Nanobody mutations against a putative Se/S carrier protein-like domain

The nanobody covered a surface made mostly of β-strands and adjoining loops on its target, a putative Se/S carrier protein-like domain-containing protein from Clostridiaceae. All structures and effects described here were computed, and none was measured experimentally.

Target sequence: MEKEFHVITFESTHYAIMIEKKLKGKYNVQTIPTPREITASCGLSIMFQNQELDEIIQELINLEVDKNMFDIYKIVKTDKGKKAEQINWR

Starting nanobody: DVQLVESGGGSVQAGGSLRLSCAASGRTSSLVIMAWFRQAPGKEREFVVAISWLFDTISYADSVKGRFTISVDNAKDTVYLQMNSLKPEDTAVYYCAASQKYDPDYTNMDYWGLGTQVTVSS

The predicted pose of the binder on its target:
Amino acid sequence: MEKEFHVITFESTHYAIMIEKKLKGKYNVQTIPTPREITASCGLSIMFQNQELDEIIQELINLEVDKNMFDIYKIVKTDKGKKAEQINWR
Amino acid sequence: DVQLVESGGGSVQAGGSLRLSCAASGRTSSLVIMAWFRQAPGKEREFVVAISWLFDTISYADSVKGRFTISVDNAKDTVYLQMNSLKPEDTAVYYCAASQKYDPDYTNMDYWGLGTQVTVSS
């Protein structure tokens, strides 16, 4: 079975903290160190499970923040390796 | 839900080897850590080894480094523990554990197997 999960990456720690506060309590999210497969300005990311993707995207759209300040990646782990794919969420 | 089933336990003479398996079933794609713990009679359960898929790290307890090796077959959702150069102090019930959460100290595993007995004779 492949392992898959999503992370939100940020351009700064300020946005990481802001988004964590918004999502925590509503969704099952956890702040983690940014996986090394992802190039991002901030070393913190928010991990969440795949089934929450659509609802979390809607939350981010509704926050009316500059969408250039964060990205969403899907991380997939298989026997052949691990890769991160950027999600077009807008 | 995730279920974990250990197998491969048994009795062996000191210096021998055993290979444990932990088969995971259910919603296994959400797991980020799998680990082995053990509990000897009259002792607290202790960490043996863990693998994290988030960061591709493997962490061994000092008491087993160089003797035990963890490996994974993702196609079967199975984790293996190869135990070499076994000592009587390795005698314990070995538990497979797994988590959907990042937990770098391995203190709050979400799922536990029922355990498999390993007995190492002098």

Residues are numbered sequentially along each chain, not by an antibody scheme. All mutations were in the nanobody, and each step was built on and compared with the best design so far, initially the starting sequence.

Step 1. F55S+D56E+Y102F made the nanobody far less likely to bind, by the model. F55 in CDR2 and Y102 in CDR3 had both rested against target I32 and P33, while D56 in CDR2 had formed salt bridges with target R36, K77 and K82. The variant could not be placed reliably, but serine may have left too little nonpolar surface.

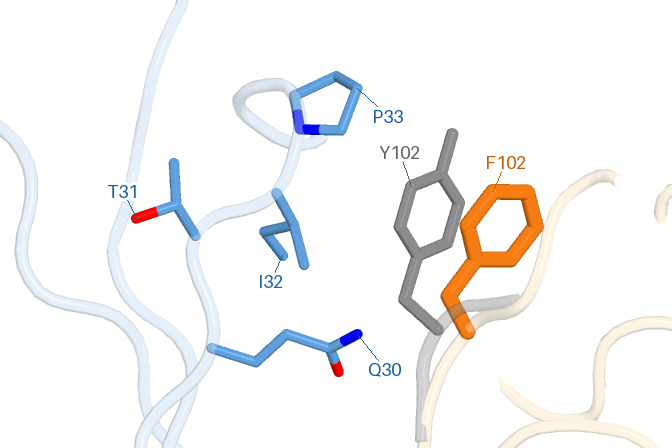
Y102F near target Q30, I32 and P33, with the variant overlaid on the earlier pose (old side chain gray, new orange, target blue). In every panel, a dashed line is a polar contact in that particular model; some don't hold up in repeat predictions, and the text doesn't count them.

Step 2. V32I+D56S underperformed in silico. V32 in CDR1 had touched target F5, and isoleucine added bulk there, while serine removed the charge that paired with the target's basic residues. With the pose uncertain, either could have been responsible.

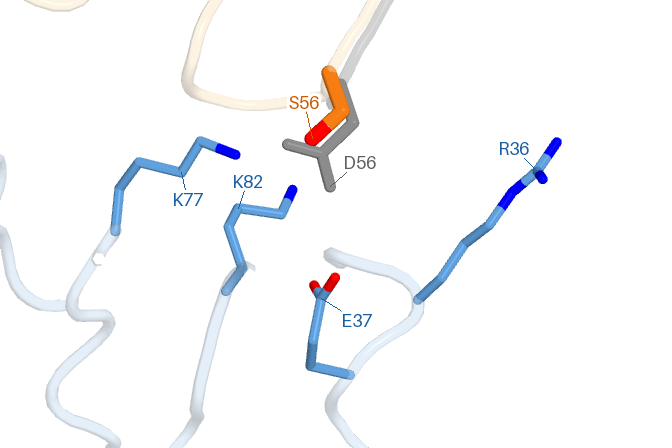
D56S with target R36, E37, K77 and K82.

Step 3. With S29N+D56N, predicted affinity decreased sharply. S29 in CDR1 had lain against target M1 and shared a backbone hydrogen bond with target E4. Asparagine at 56 kept aspartate's shape but could not form salt bridges, a plausible cost, although no dependable structure emerged.

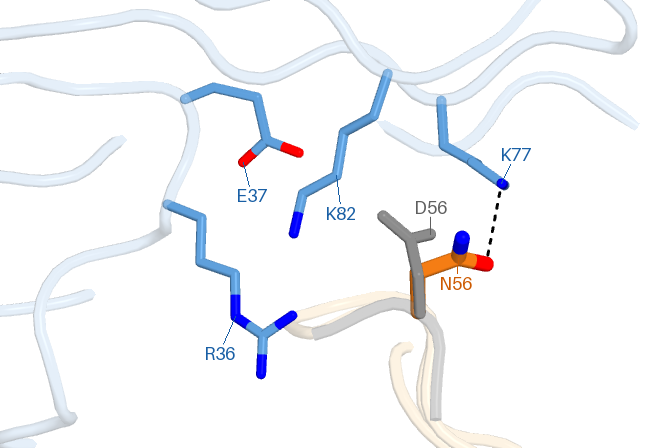
D56N beside target R36, E37, K77 and K82.

Step 4. W53R+F55Q underperformed badly in silico, with no settled binding mode. W53 in CDR2 had leaned on target K3 and K77, so arginine would have brought positive charge between lysines. Glutamine also put a polar group where F55 had covered target I32 and P33.

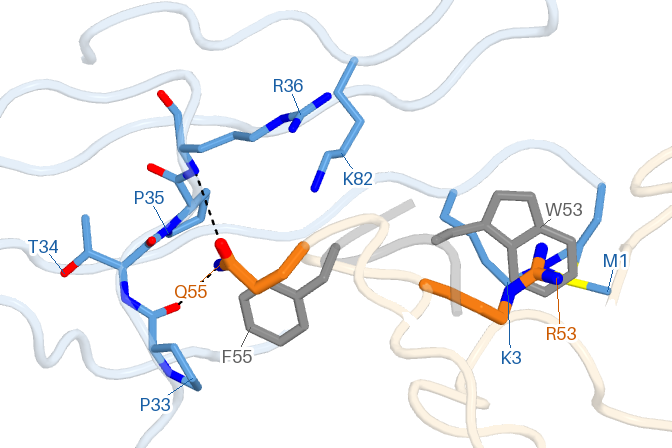
W53R and F55Q near target K3, P33, P35 and K82.

Step 5. F55D+K101Y was much less likely to bind, by the model, and its placement was unreliable. K101 in CDR3 had only grazed target Q30. The likelier cause was therefore the exchange of the F55 ring for a carboxylate, which is costly to bury against nonpolar residues.

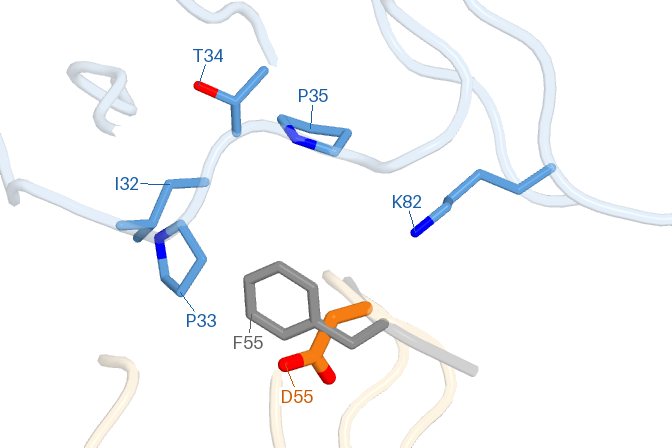
F55D with target I32, P33 and P35.

Step 6. K101R+Y102S brought a large decrease in predicted affinity. Arginine preserved the charge at the edge of the interface, whereas serine removed the ring that had covered target I32 and P33. No trustworthy pose showed how the loop responded.

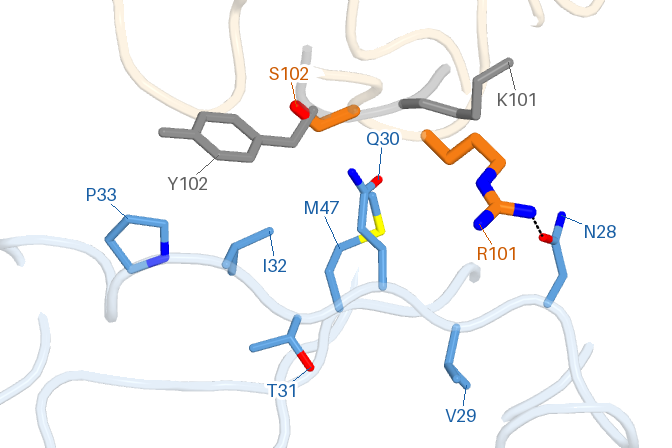
K101R and Y102S near target Q30, I32, P33 and M47.

Step 7. V32F+W53D+Y102F underperformed in silico. It introduced a bulky ring where valine had met target F5, replaced the tryptophan beside target K3 and K77 with a small acid, and removed the tyrosine hydroxyl. The structure was too uncertain to separate these effects.

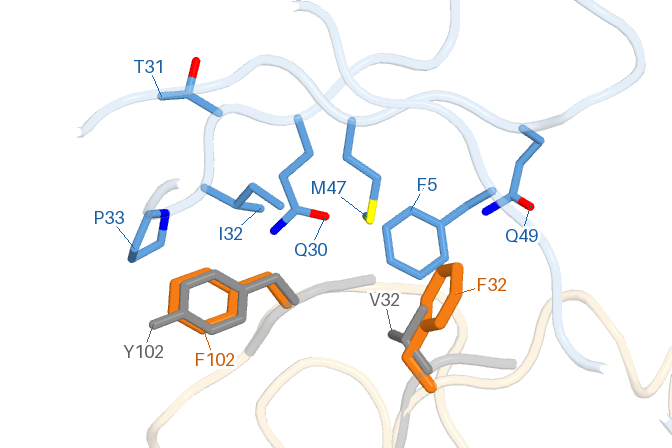
V32F and Y102F with target F5, Q30, I32 and P33.

Step 8. For S29N+L54Y+Y102S, predicted affinity fell steeply and no clear pose emerged. L54 in CDR2 had nestled among target F5, I32 and M47, where tyrosine may have been too large. The other mutations altered the residue beside target M1 and again removed the CDR3 ring.

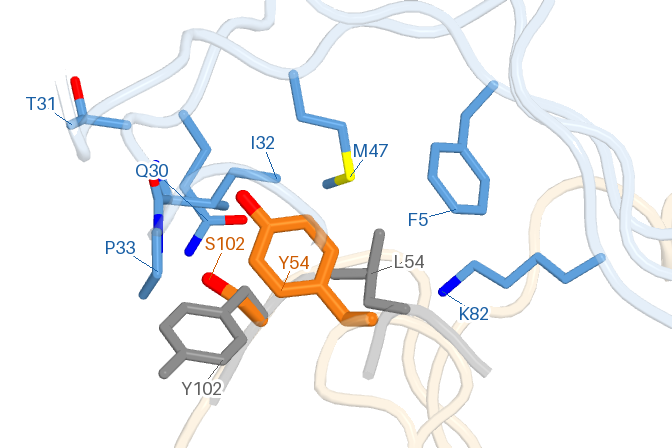
L54Y and Y102S near target F5, I32, P33 and M47, overlaid on the earlier pose.

Step 9. Q100L+K101R outperformed the starting design in silico and became the best design so far. In CDR3, leucine brushed target M47 and Q49 as glutamine had, and arginine added a light touch on target M47 to that on Q30. Nanobody V32 gained contact with that methionine while L54 lost it. Leucine may have suited the nonpolar neighborhood, but such faint contacts explained little.

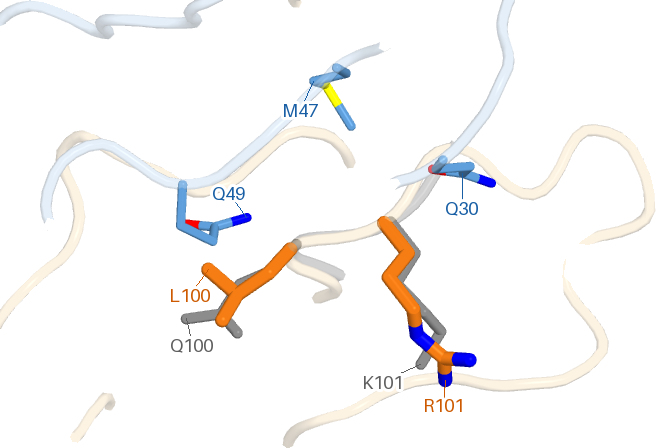
Q100L and K101R with target Q30, M47 and Q49.

Step 10. With W53F+Y102E, predicted affinity increased, and both mutations were carried forward. Phenylalanine retained the contacts with target K3 and K77 and the backbone hydrogen bond to target K82, so a smaller ring seemed sufficient. Glutamate kept the backbone hydrogen bond to target Q30 but gave up target I32 and P33. The contacts did not account for the gain.

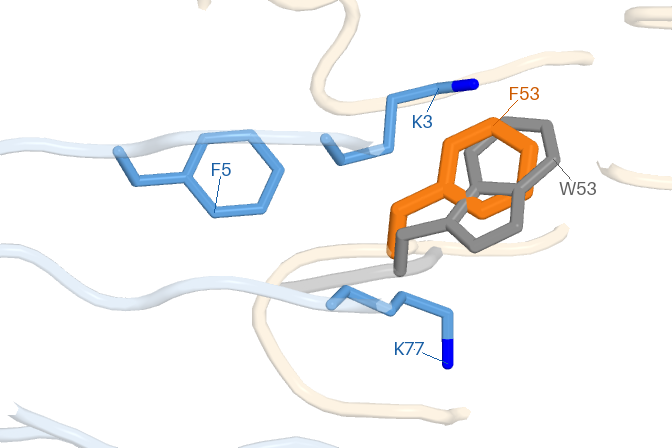
W53F among target K3, F5 and K77.

Step 11. R27Q+D56E was less likely to bind, by the model. In CDR1, glutamine lost the hydrogen bond from R27 to target Q51. D56 had by now been pairing with target K77 and K82; the longer glutamate paired with R36 and K77 and merely lay against K82, still near the like-charged target E37. Either change could have mattered.

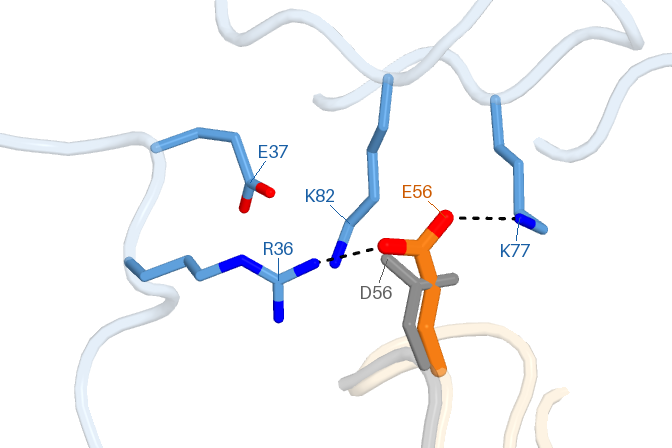
D56E with target R36, E37, K77 and K82.

Step 12. F55D+E102Y underperformed by a wide margin in silico and could not be positioned with confidence. Since tyrosine simply restored the starting residue, the more probable cause was aspartate replacing the ring that had spanned target I32, P33 and P35.

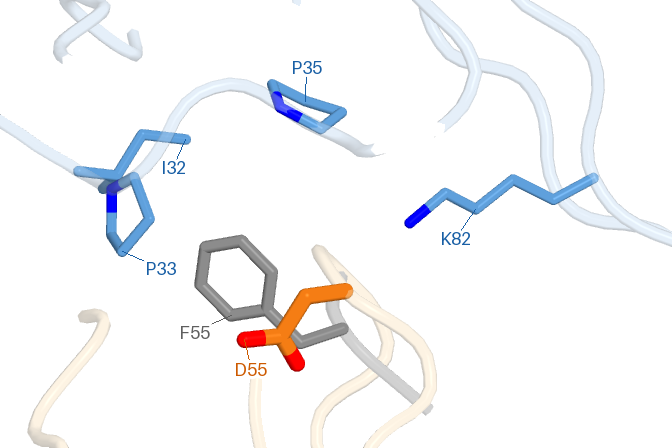
F55D near target I32, P33, P35 and K82.

Step 13. F55L+D56G greatly decreased predicted affinity, leaving the pose in doubt. Leucine was nonpolar but lacked a flat face for the target's prolines. Glycine removed the salt bridges to target K77 and K82 and may also have loosened CDR2.

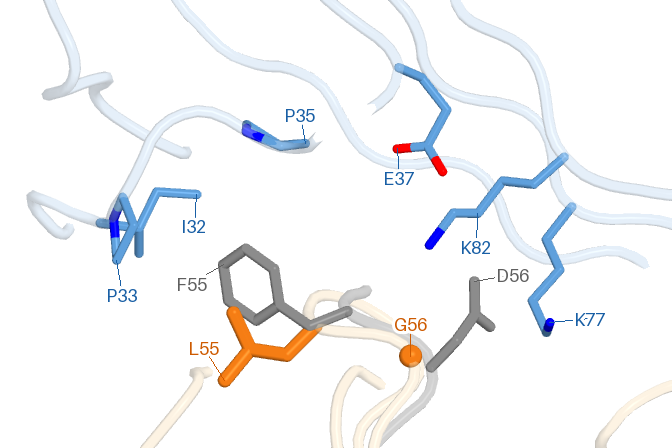
F55L and D56G near target P33, P35, K77 and K82, overlaid on the earlier pose.

Step 14. L31I+S52D+E102Y was more likely to bind, by the model, and became the best design so far. Tyrosine regained target I32 and P33 and kept the backbone bond to Q30, while nanobody F55 lost touch with target I32. I31 in CDR1 skimmed target M1 as well as the K3 and F5 that leucine had reached, and neither residue at 52 in CDR2 made lasting contact. The restored ring may have helped, but it was not tested alone.

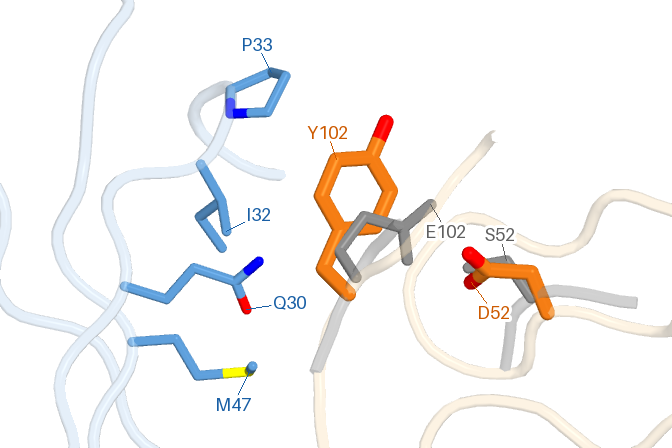
S52D and E102Y with target Q30, I32, P33 and M47.

Step 15. F53W+L100E left predicted affinity essentially unchanged and was not kept. Tryptophan held phenylalanine's contacts with target K3, F5 and K77, adding target M1 and a backbone bond to K82. Glutamate stayed as loosely engaged with target M47 and Q49 as leucine. Elsewhere, nanobody I31 gained a backbone bond to target K3, and nanobody S30 lost its hydrogen bond to target N50, perhaps offsetting the gains.

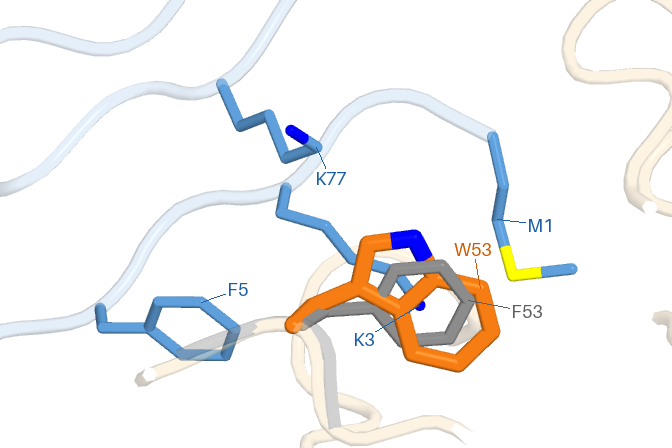
F53W among target M1, K3, F5 and K77.

Step 16. S30T+F55W was far less likely to bind, by the model. Threonine added a methyl group where S30 in CDR1 had bonded to target N50, and tryptophan enlarged the ring lying on target P33 and P35. Either may have crowded its site, but no reliable structure showed this.

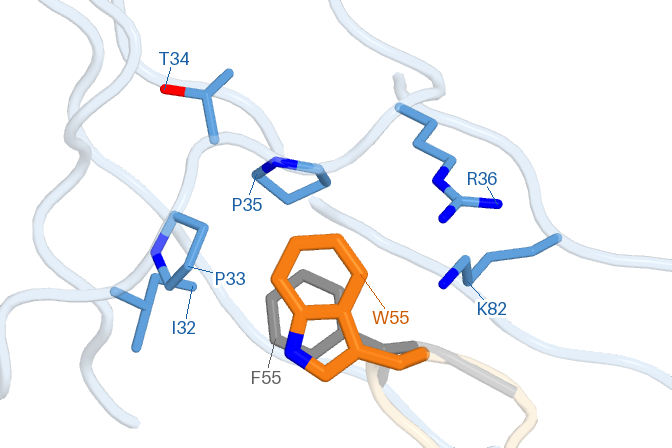
F55W beside target P33, P35 and R36.

Step 17. R27H+I31M performed about as well in silico as the best design so far and was not adopted. Histidine lost the hydrogen bond to target Q51, and nanobody T28 lost its backbone bond to target K3. Methionine sat more firmly against that lysine than isoleucine had, possibly compensating.

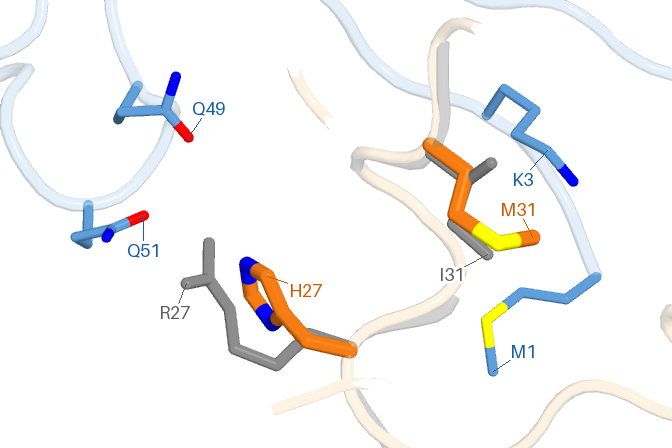
R27H and I31M with target M1, K3, Q49 and Q51.

The best design overall came from step 14 and carried L31I+S52D+W53F+Q100L+K101R. It far outperformed the starting nanobody in silico, and its interface was predicted with confidence.

Final nanobody: DVQLVESGGGSVQAGGSLRLSCAASGRTSSIVIMAWFRQAPGKEREFVVAIDFLFDTISYADSVKGRFTISVDNAKDTVYLQMNSLKPEDTAVYYCAASLRYDPDYTNMDYWGLGTQVTVSS

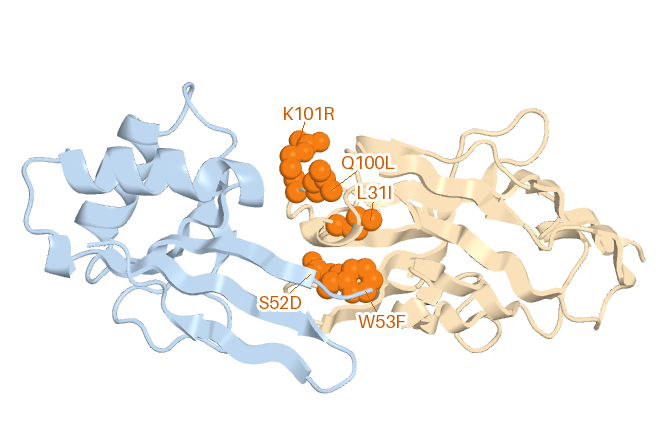
The final complex, with the target pale blue, the nanobody pale orange and side chains that differ from the start as orange spheres.

The predictions favored a CDR2 with an aromatic ring at 53 against target K3, F5 and K77, leucine at 54 against F5, phenylalanine at 55 over P33 and P35, and aspartate at 56 pairing with K77 and K82. Valine at 32 met target F5 and M47, and tyrosine at 102 covered target I32 and P33, although glutamate there also appeared in an improved design. Nanobody T28, S29 and framework N74 held the target's N-terminus through backbone hydrogen bonds, and R27 and S30 bonded to target Q51 and N50. The lightly engaged positions 31 and 100 accepted varied side chains.

The predictions argued most consistently against replacing nanobody F55 or D56, even with similar residues. They also disfavored variants with charge at 53, extra bulk at 32 or 54, or serine at 102. Because every step combined mutations, these preferences remained inferences.